The target is BamE, an outer membrane protein assembly factor from Burkholderiales. The sequence used here may be just one domain of it.

Target sequence: MKGFPGWMFAGVALLLSGCAAMRVYSAPPQPGESETQVIERLGEPTHRYGEGNNHLLEYMTGPWGQATFMARIGSDGRLVSYEQVLDTAHFAKIVPDKFTKDDVLRTIGAPSDTSYFPRMQREVWSYPYREANTWDSVMHVYFDDGGIVRSLQNGPDRRRTPGLGMPGSGL

Starting design, a 66-residue minibinder: MKKFYYFYQLNPNGEWIPIPFDDGELLELDLDKSDKPQEVEVDGFRFLASKYEYKDYIEVFFEEID

The predicted pose of the binder on its target:
């Protein structure tokens, strides 16, 4: 208790009921919890994916959030793992020339933004993240027209980097 | 020594997305040193292009036009 009697208890209840993004950080579910317990703790997932006999519950932390949490539910309906997937280790799992869009979704979740560039015939999925707990970055994943990853490119998060939001503002 | 180039294209949501550009396409972009936008054509696509030169690198920003 933070030493604030009435409003503090009401504020805690409102936070738990009103903001799924805060719950993904502050109330991590534990392996062995049922899927029902996970959803009661975290709220409805942003997306769901199949993965063989397992399935995934995705929790994005906003429209341009720097974190996405993936809850893996085993065939017995219980939590196997709960991971933040927007980091260098998970991006490194994406194999160019092999991964499909579905493979990328199961690995790092849905993008915060998508683009299509006709000249190069590429669809680009963009993932803001906190790189090495130091830099505000965006990972970009480039798909050909067949939905196969052809490259990845890391870059600055221009929304969060003062002075880089405009062309010509670099150093 | 040649500086490294970074190329970006504006998407419909107003975000600058890194794009690949090969050496042949770069040589055809006769952009001046001004950061004034210039109209260019690459592979039949028309762009408004802005080139910004810094100490260690160059950025080129493309906006597709009709």
């Amino acid at each position: 208790m933070k030493g604030f009697p009435g409003w503090m208890f009401a504020g805690v209840a409102l936070l738990l009921s009103g903001c799924a993004a805060m719950r993904v950080y502050s109330a991590p579910p534990q392996p062995g919890e049922s899927e029902t317990q996970v959803i009661e703790r975290l709220g409805e997932p942003t997306h769901r994916y199949g993965e063989g006999n397992n399935h995934l519950l995705e929790y994005m932390t906003g429209p341009w959030g720097q974190a996405t949490f993936m809850a893996r539910i085993g065939s017995d309906g219980r939590l196997v793992s709960y991971e933040q997937v927007l980091d260098t280790a998970h991006f490194a799992k994406i194999v160019p020339d092999k991964f499909t869009k579905d493979d990328v979704l199961r690995t790092i979740g849905a993008p915060s933004d998508t683009s299509y560039f006709p000249r190069m015939q590429r669809e680009v999925w963009s993932y803001p993240y906190r790189e090495a707990n130091t830099w505000d970055s965006v990972m970009h994943v480039y798909f050909d027209d067949g939905g196969i990853v052809r490259s990845l490119q890391n870059g600055p998060d221009r929304r969060r980097t003062p002075g880089l939001g405009m062309p010509g503002s670099g150093l | 020594m040649k500086k490294f180039y970074y190329f970006y294209q504006l998407n419909p949501n107003g975000e600058w997305i890194p794009i690949p550009f090969d050496d042949g396409e770069l040589l055809e972009l006769d952009l001046d040193k001004s950061d004034k936008p210039q109209e260019v054509e690459v592979d039949g696509f028309r762009f408004l292009a802005s080139k910004y030169e810094y100490k260690d690198y160059i950025e080129v920003f493309f906006e597709e036009i009709d």

The site on BamE spans a strand surface carrying F117, V124, H140 and Y142, a short helix from P118 to M120, and loops that include W64, R158 and P167. All structures and binding effects below are computed, not measured, and may be mistaken.

## Variant 1: N11M and E15L

Q: What happens when two polar binder residues turn hydrophobic, through N11M and E15L?

A: The pair is predicted to stabilize the complex. Position 11 trades hydrogen bonds to BamE's D113 and S115 for packing against S115, Y116 and F117. Position 15 gives up a salt bridge to R159 and lies against the target's W64, D113 and R159. Added nonpolar contact may explain the gain, but this variant cannot separate the mutations. Both are carried forward.

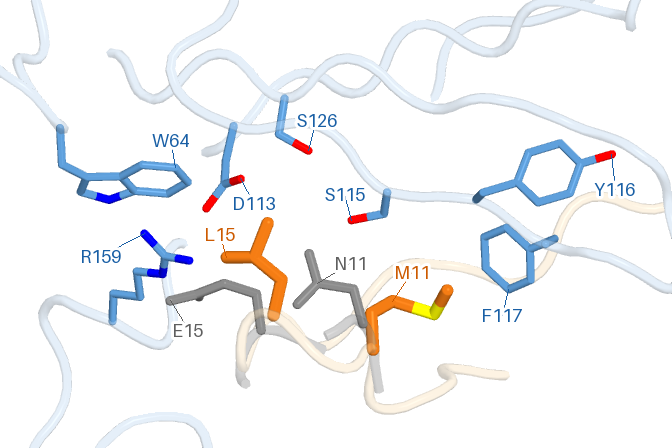
N11M and E15L near W64, D113, F117 and R159, with old side chains gray, new ones orange and target residues blue. Here and below, any dashes link polar atoms that lie close in one sampled model; the text counts only contacts that most of the models share.

## Variant 2: P18K

Q: How does lysine compare with proline in the binder's second strand?

A: P18K is predicted to bind much more weakly. The proline rests against BamE's H140 and Q153, with a backbone hydrogen bond to Y142. The variant cannot be placed reliably, so its contacts are unknown. A flexible, charged chain may suit this spot less than a compact ring.

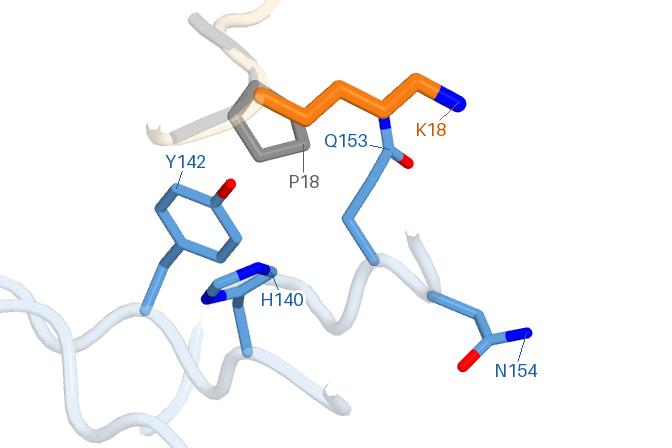
P18K overlaid on the earlier pose, beside BamE's H140, Y142 and Q153.

## Variant 3: I17K and P20M

Q: What about changing residues on either side of that proline?

A: Together, I17K and P20M are predicted to destabilize the complex greatly, and no dependable pose emerges. Beforehand, I17 meets the target's F117, V124, H140 and Y142, while P20 meets F117, M120, R122 and Y142. Putting a charge on that largely hydrophobic surface is a plausible cost, though either mutation could be responsible.

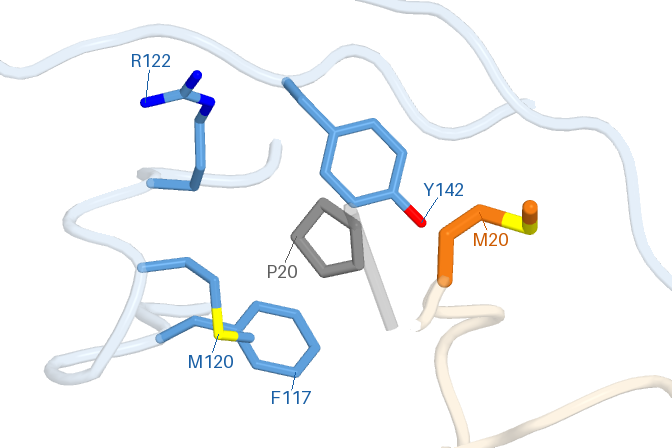
P20M overlaid on the earlier pose, with BamE's F117, M120, R122 and Y142.

## Variant 4: L15F

Q: What does an aromatic ring do at binder position 15?

A: L15F is predicted to bind more weakly. Phenylalanine touches the same target residues as leucine, W64, D113 and R159. Nearby, however, the binder's N13 loses contacts with D113 and R159, and its W16 leaves P167. The bulkier ring may be displacing its neighbors.

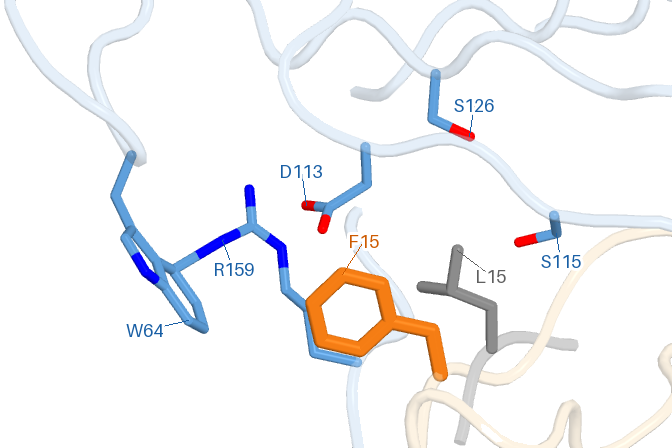
L15F beside BamE's W64, D113 and R159.

## Variant 5: V42A

Q: Does side chain size matter at V42, in the binder's third strand?

A: V42A is predicted to leave binding about the same. Alanine reaches BamE's R119 just as valine does, suggesting that the extra methyl groups add little. The best design so far keeps valine.

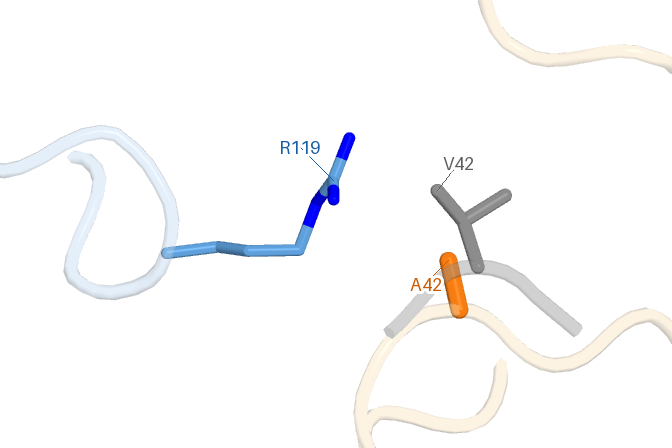
V42A next to BamE's R119.

## Variant 6: P20F

Q: What if the binder's loop proline at position 20 becomes phenylalanine?

A: P20F is predicted to bind more tightly and joins the best design so far. Like proline, the new ring contacts BamE's M120 and Y142, but it exchanges F117 and R122 for Q153. The position also makes a backbone hydrogen bond to R119, while the binder's I19 and F21 settle against M120 and R119 respectively. A broader hydrophobic face and a less constrained backbone could both help seat the loop.

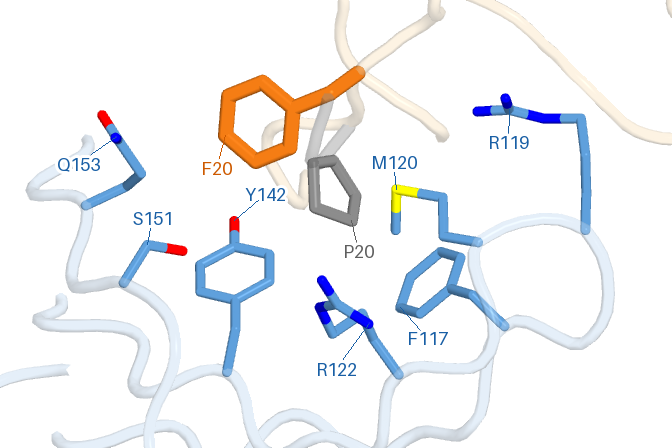
P20F among BamE's R119, M120, Y142 and Q153.

## Variant 7: F21V

Q: How does a smaller, branched side chain fare one residue along the loop?

A: F21V is predicted to destabilize the complex severely. Phenylalanine lies against BamE's R119, whereas valine finds no lasting partner on the target. The binder shifts and loses the backbone hydrogen bond from F20 to R119. Its D23 gains a salt bridge to that arginine, apparently too little to replace the ring's support.

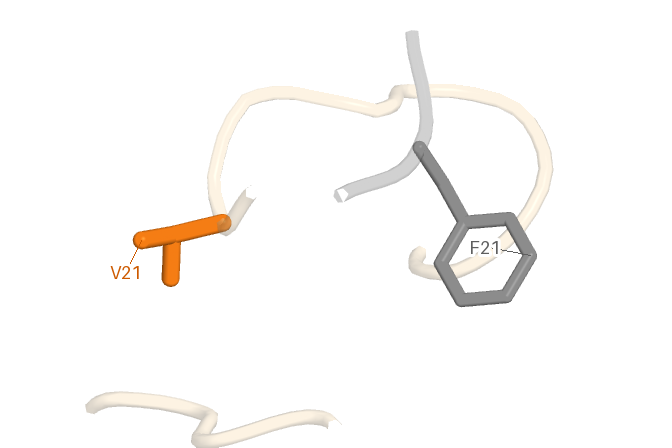
F21V, with the earlier binder overlaid on the new pose.

## Variant 8: F47Y

Q: What does adding a hydroxyl to F47, in the binder's fourth strand, do?

A: Predicted binding is essentially unchanged by F47Y, which is not kept. Tyrosine forms a hydrogen bond to BamE's R119 where phenylalanine has no consistent contact, but the binder's I17 loses touch with V124. The new bond may simply replace one to water.

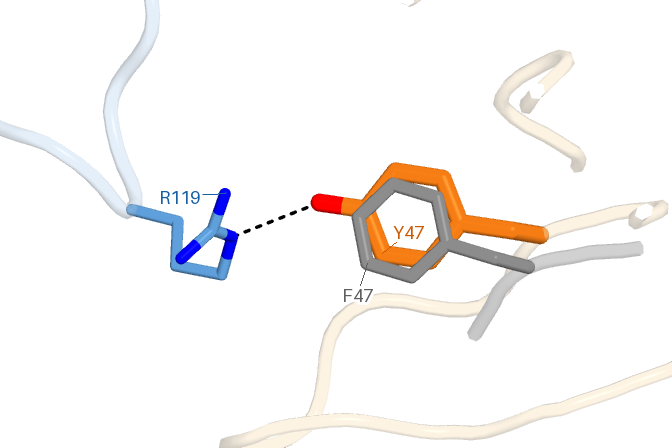
F47Y beside BamE's R119.

## Variant 9: N13G

Q: What follows from removing the side chain of the binder's loop residue N13?

A: N13G is predicted to bind about as tightly as the best design so far. Asparagine makes a hydrogen bond to BamE's S115 and a backbone one to R159, while glycine only grazes R159. Those bonds may be worth little, or glycine may compensate by easing the turn. Asparagine stays.

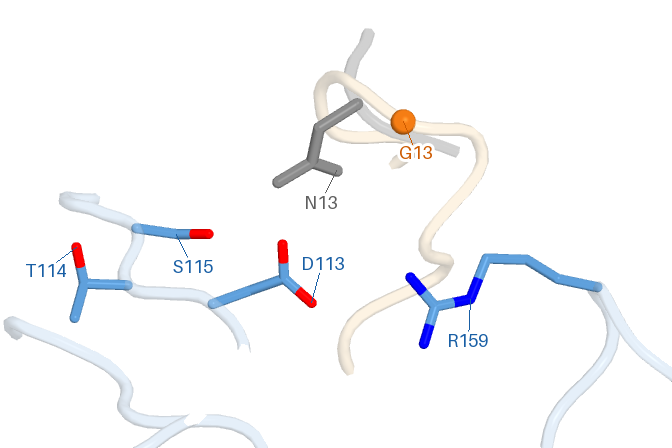
N13G near BamE's D113, S115 and R159.

## Variant 10: W16I and Y52V

Q: What if two aromatic residues in the binder's strands become aliphatic?

A: With W16I and Y52V, the design is predicted to bind far more weakly. W16 and Y52 both contact BamE's P167, and neither replacement does. I16 retains the target's R158 and M166, and V52 meets G165 instead. Aromatic rings stack well on proline, so losing them is a likely cause, although each mutation's share is unknown.

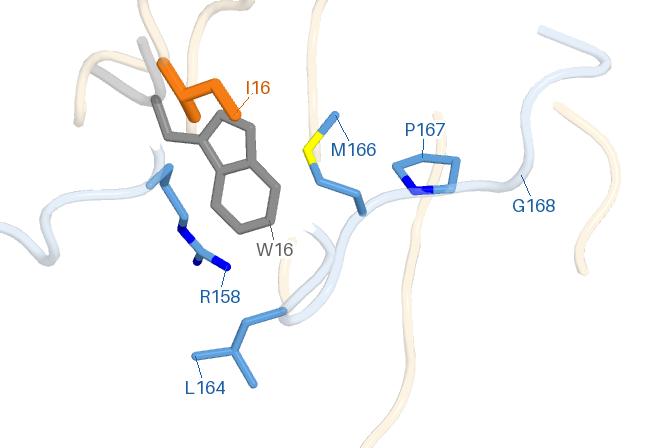
W16I beside BamE's R158, M166 and P167.

## Variant 11: I17M

Q: How does an unbranched hydrophobic residue behave at binder position 17?

A: I17M is predicted to destabilize the complex. Methionine keeps BamE's F117 and V124, loses Y142 and picks up S115 and H140. The pose moves, separating the binder's L15 from R159 and its W16 from R158. Isoleucine's stiffer, branched shape may matter as well as its hydrophobicity.

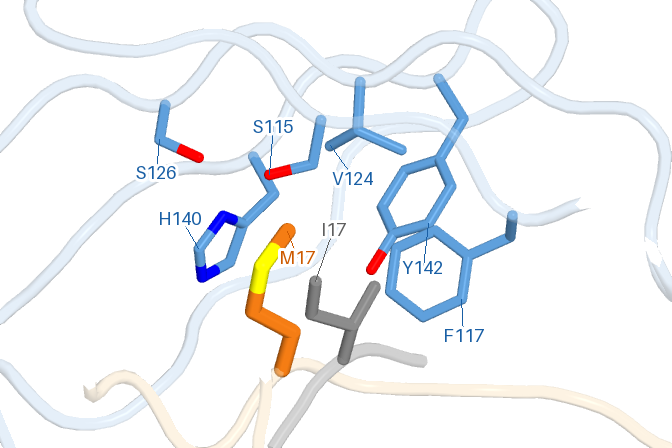
I17M among BamE's F117, V124, H140 and Y142.

## Variant 12: F20P and Y54G

Q: What comes of restoring the binder's P20 while trimming its loop residue Y54 to glycine?

A: The F20P and Y54G variant is predicted to bind more weakly. Proline regains BamE's F117 and R122 but loses Q153 and the backbone hydrogen bond to R119. Y54 only brushes the target's G168 and S169, and glycine holds no contact. Variant 6 points to position 20 as a cause, though Y54G may contribute.

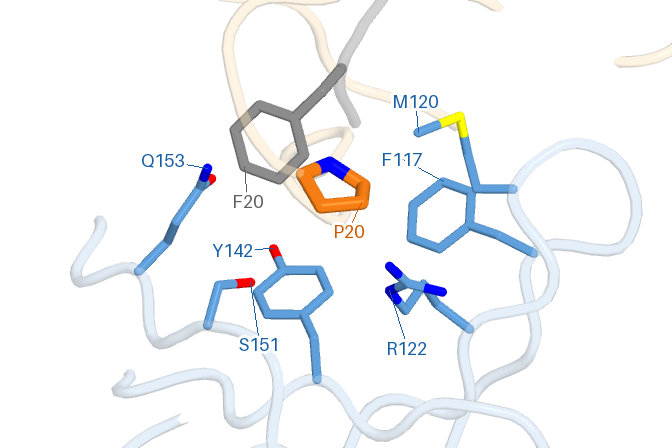
F20P near BamE's F117, M120 and Y142, with the earlier binder overlaid on the new pose.

## Variant 13: Q9Y

Q: What does tyrosine do in place of Q9, in the binder's first strand?

A: Q9Y is predicted to destabilize the complex sharply. Glutamine sits against BamE's F117, but tyrosine yields no trustworthy arrangement of the two proteins. There may be too little room for a ring, though no contacts are available to confirm that.

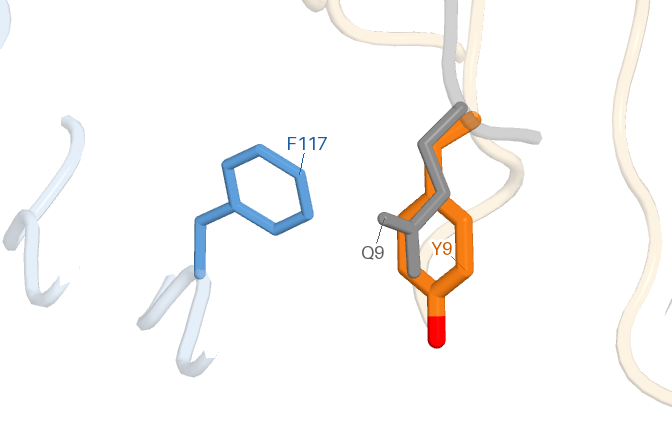
Q9Y next to BamE's F117.

## Variant 14: I19F

Q: What about a third phenylalanine in the binder's loop, alongside F20 and F21?

A: I19F is predicted to bind more weakly. Both side chains touch BamE's F117, but the ring swaps M120 for R119, and the binder's F20 comes away from Y142. The extra bulk seems to disturb the loop's fit.

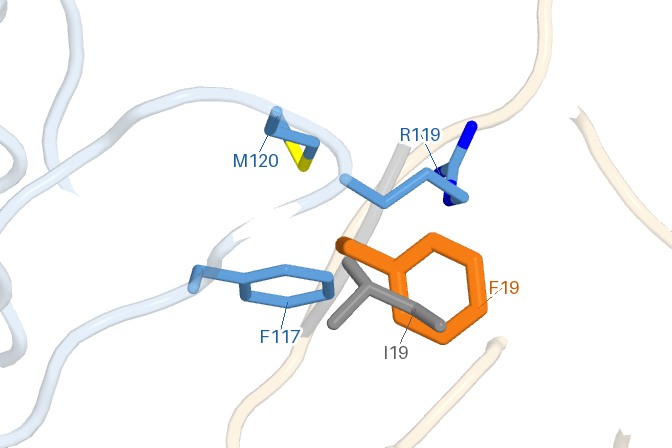
I19F beside BamE's F117, R119 and M120.

## Variant 15: M11N

Q: What happens when binder position 11 returns to asparagine?

A: M11N is predicted to stabilize the complex and is kept. Methionine's contact with BamE's F117 gives way to hydrogen bonds with D113 and S115, polar partners that probably suit an amide better. This suggests that E15L drives the gain in variant 1, although it is never tested alone.

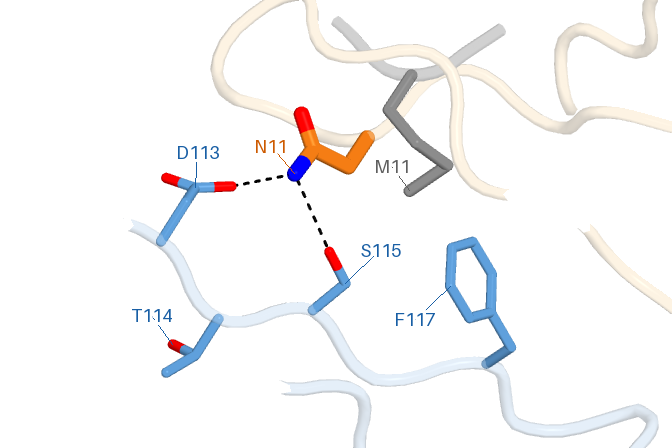
M11N near BamE's D113, S115 and F117.

## Variant 16: F45L and Y57W

Q: What is the effect of shrinking F45 in the binder's fourth strand and enlarging Y57 in a loop?

A: F45L with Y57W is predicted to destabilize the complex. F45 leans on BamE's P118 and R119, Y57 skims G170 and L171, and neither replacement stays in contact. The binder's V42 and F47 also lose R119. Thinner packing around that arginine may be the reason, but the mutations are not tested separately.

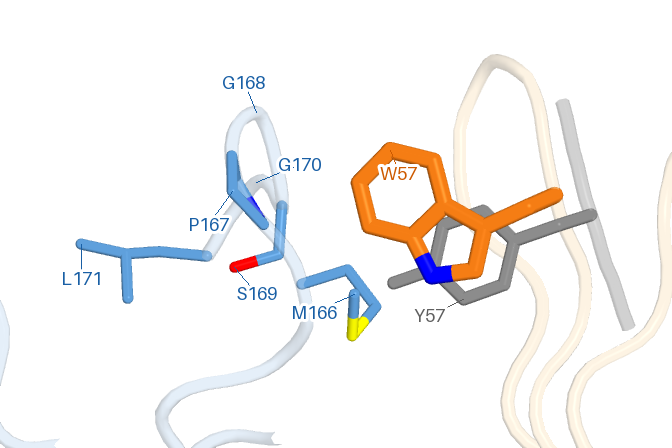
Y57W with BamE's loop from M166 to L171.

## The resulting design

The best design overall is variant 15, which differs from the start by E15L and P20F. It is predicted to bind much more tightly than the starting design, with a confidently modelled interface.

Final sequence: MKKFYYFYQLNPNGLWIPIFFDDGELLELDLDKSDKPQEVEVDGFRFLASKYEYKDYIEVFFEEID

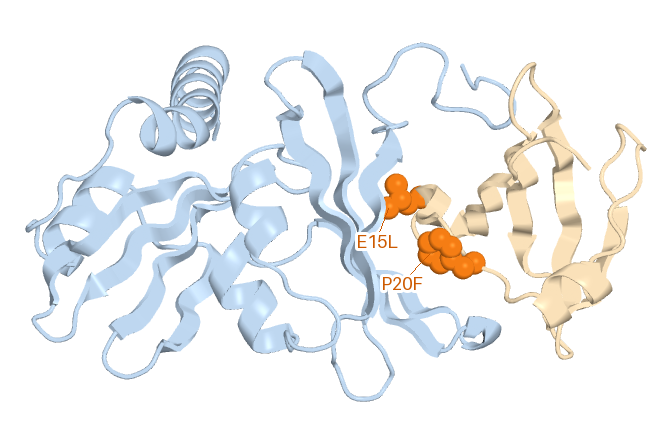
The final complex, with BamE pale blue, the binder pale orange and the E15L and P20F side chains as orange spheres.

## What BamE wants from a binder

The predictions favor a closely fitted hydrophobic stretch at binder positions 15 to 21. That means leucine at 15 beside the target's W64, isoleucine at 17 and 19 against F117, proline at 18 by H140, and phenylalanine at 20 against Y142 and Q153.

Aromatic rings appear to support both sides of this core. The binder's F21 and probably F45 hold BamE's R119, while its W16 and Y52, tested only together, cover P167. At the polar edge, the models prefer asparagine at 11, hydrogen bonding to the target's D113 and S115. The changes tried at binder positions 13, 42 and 47 make little predicted difference.

The predictions argue against lysine in the central strand, methionine at 17, valine at 21, and aromatic bulk at 9, 15 or 19. They favor side chains whose shape fits each spot over ones that are merely larger or more hydrophobic.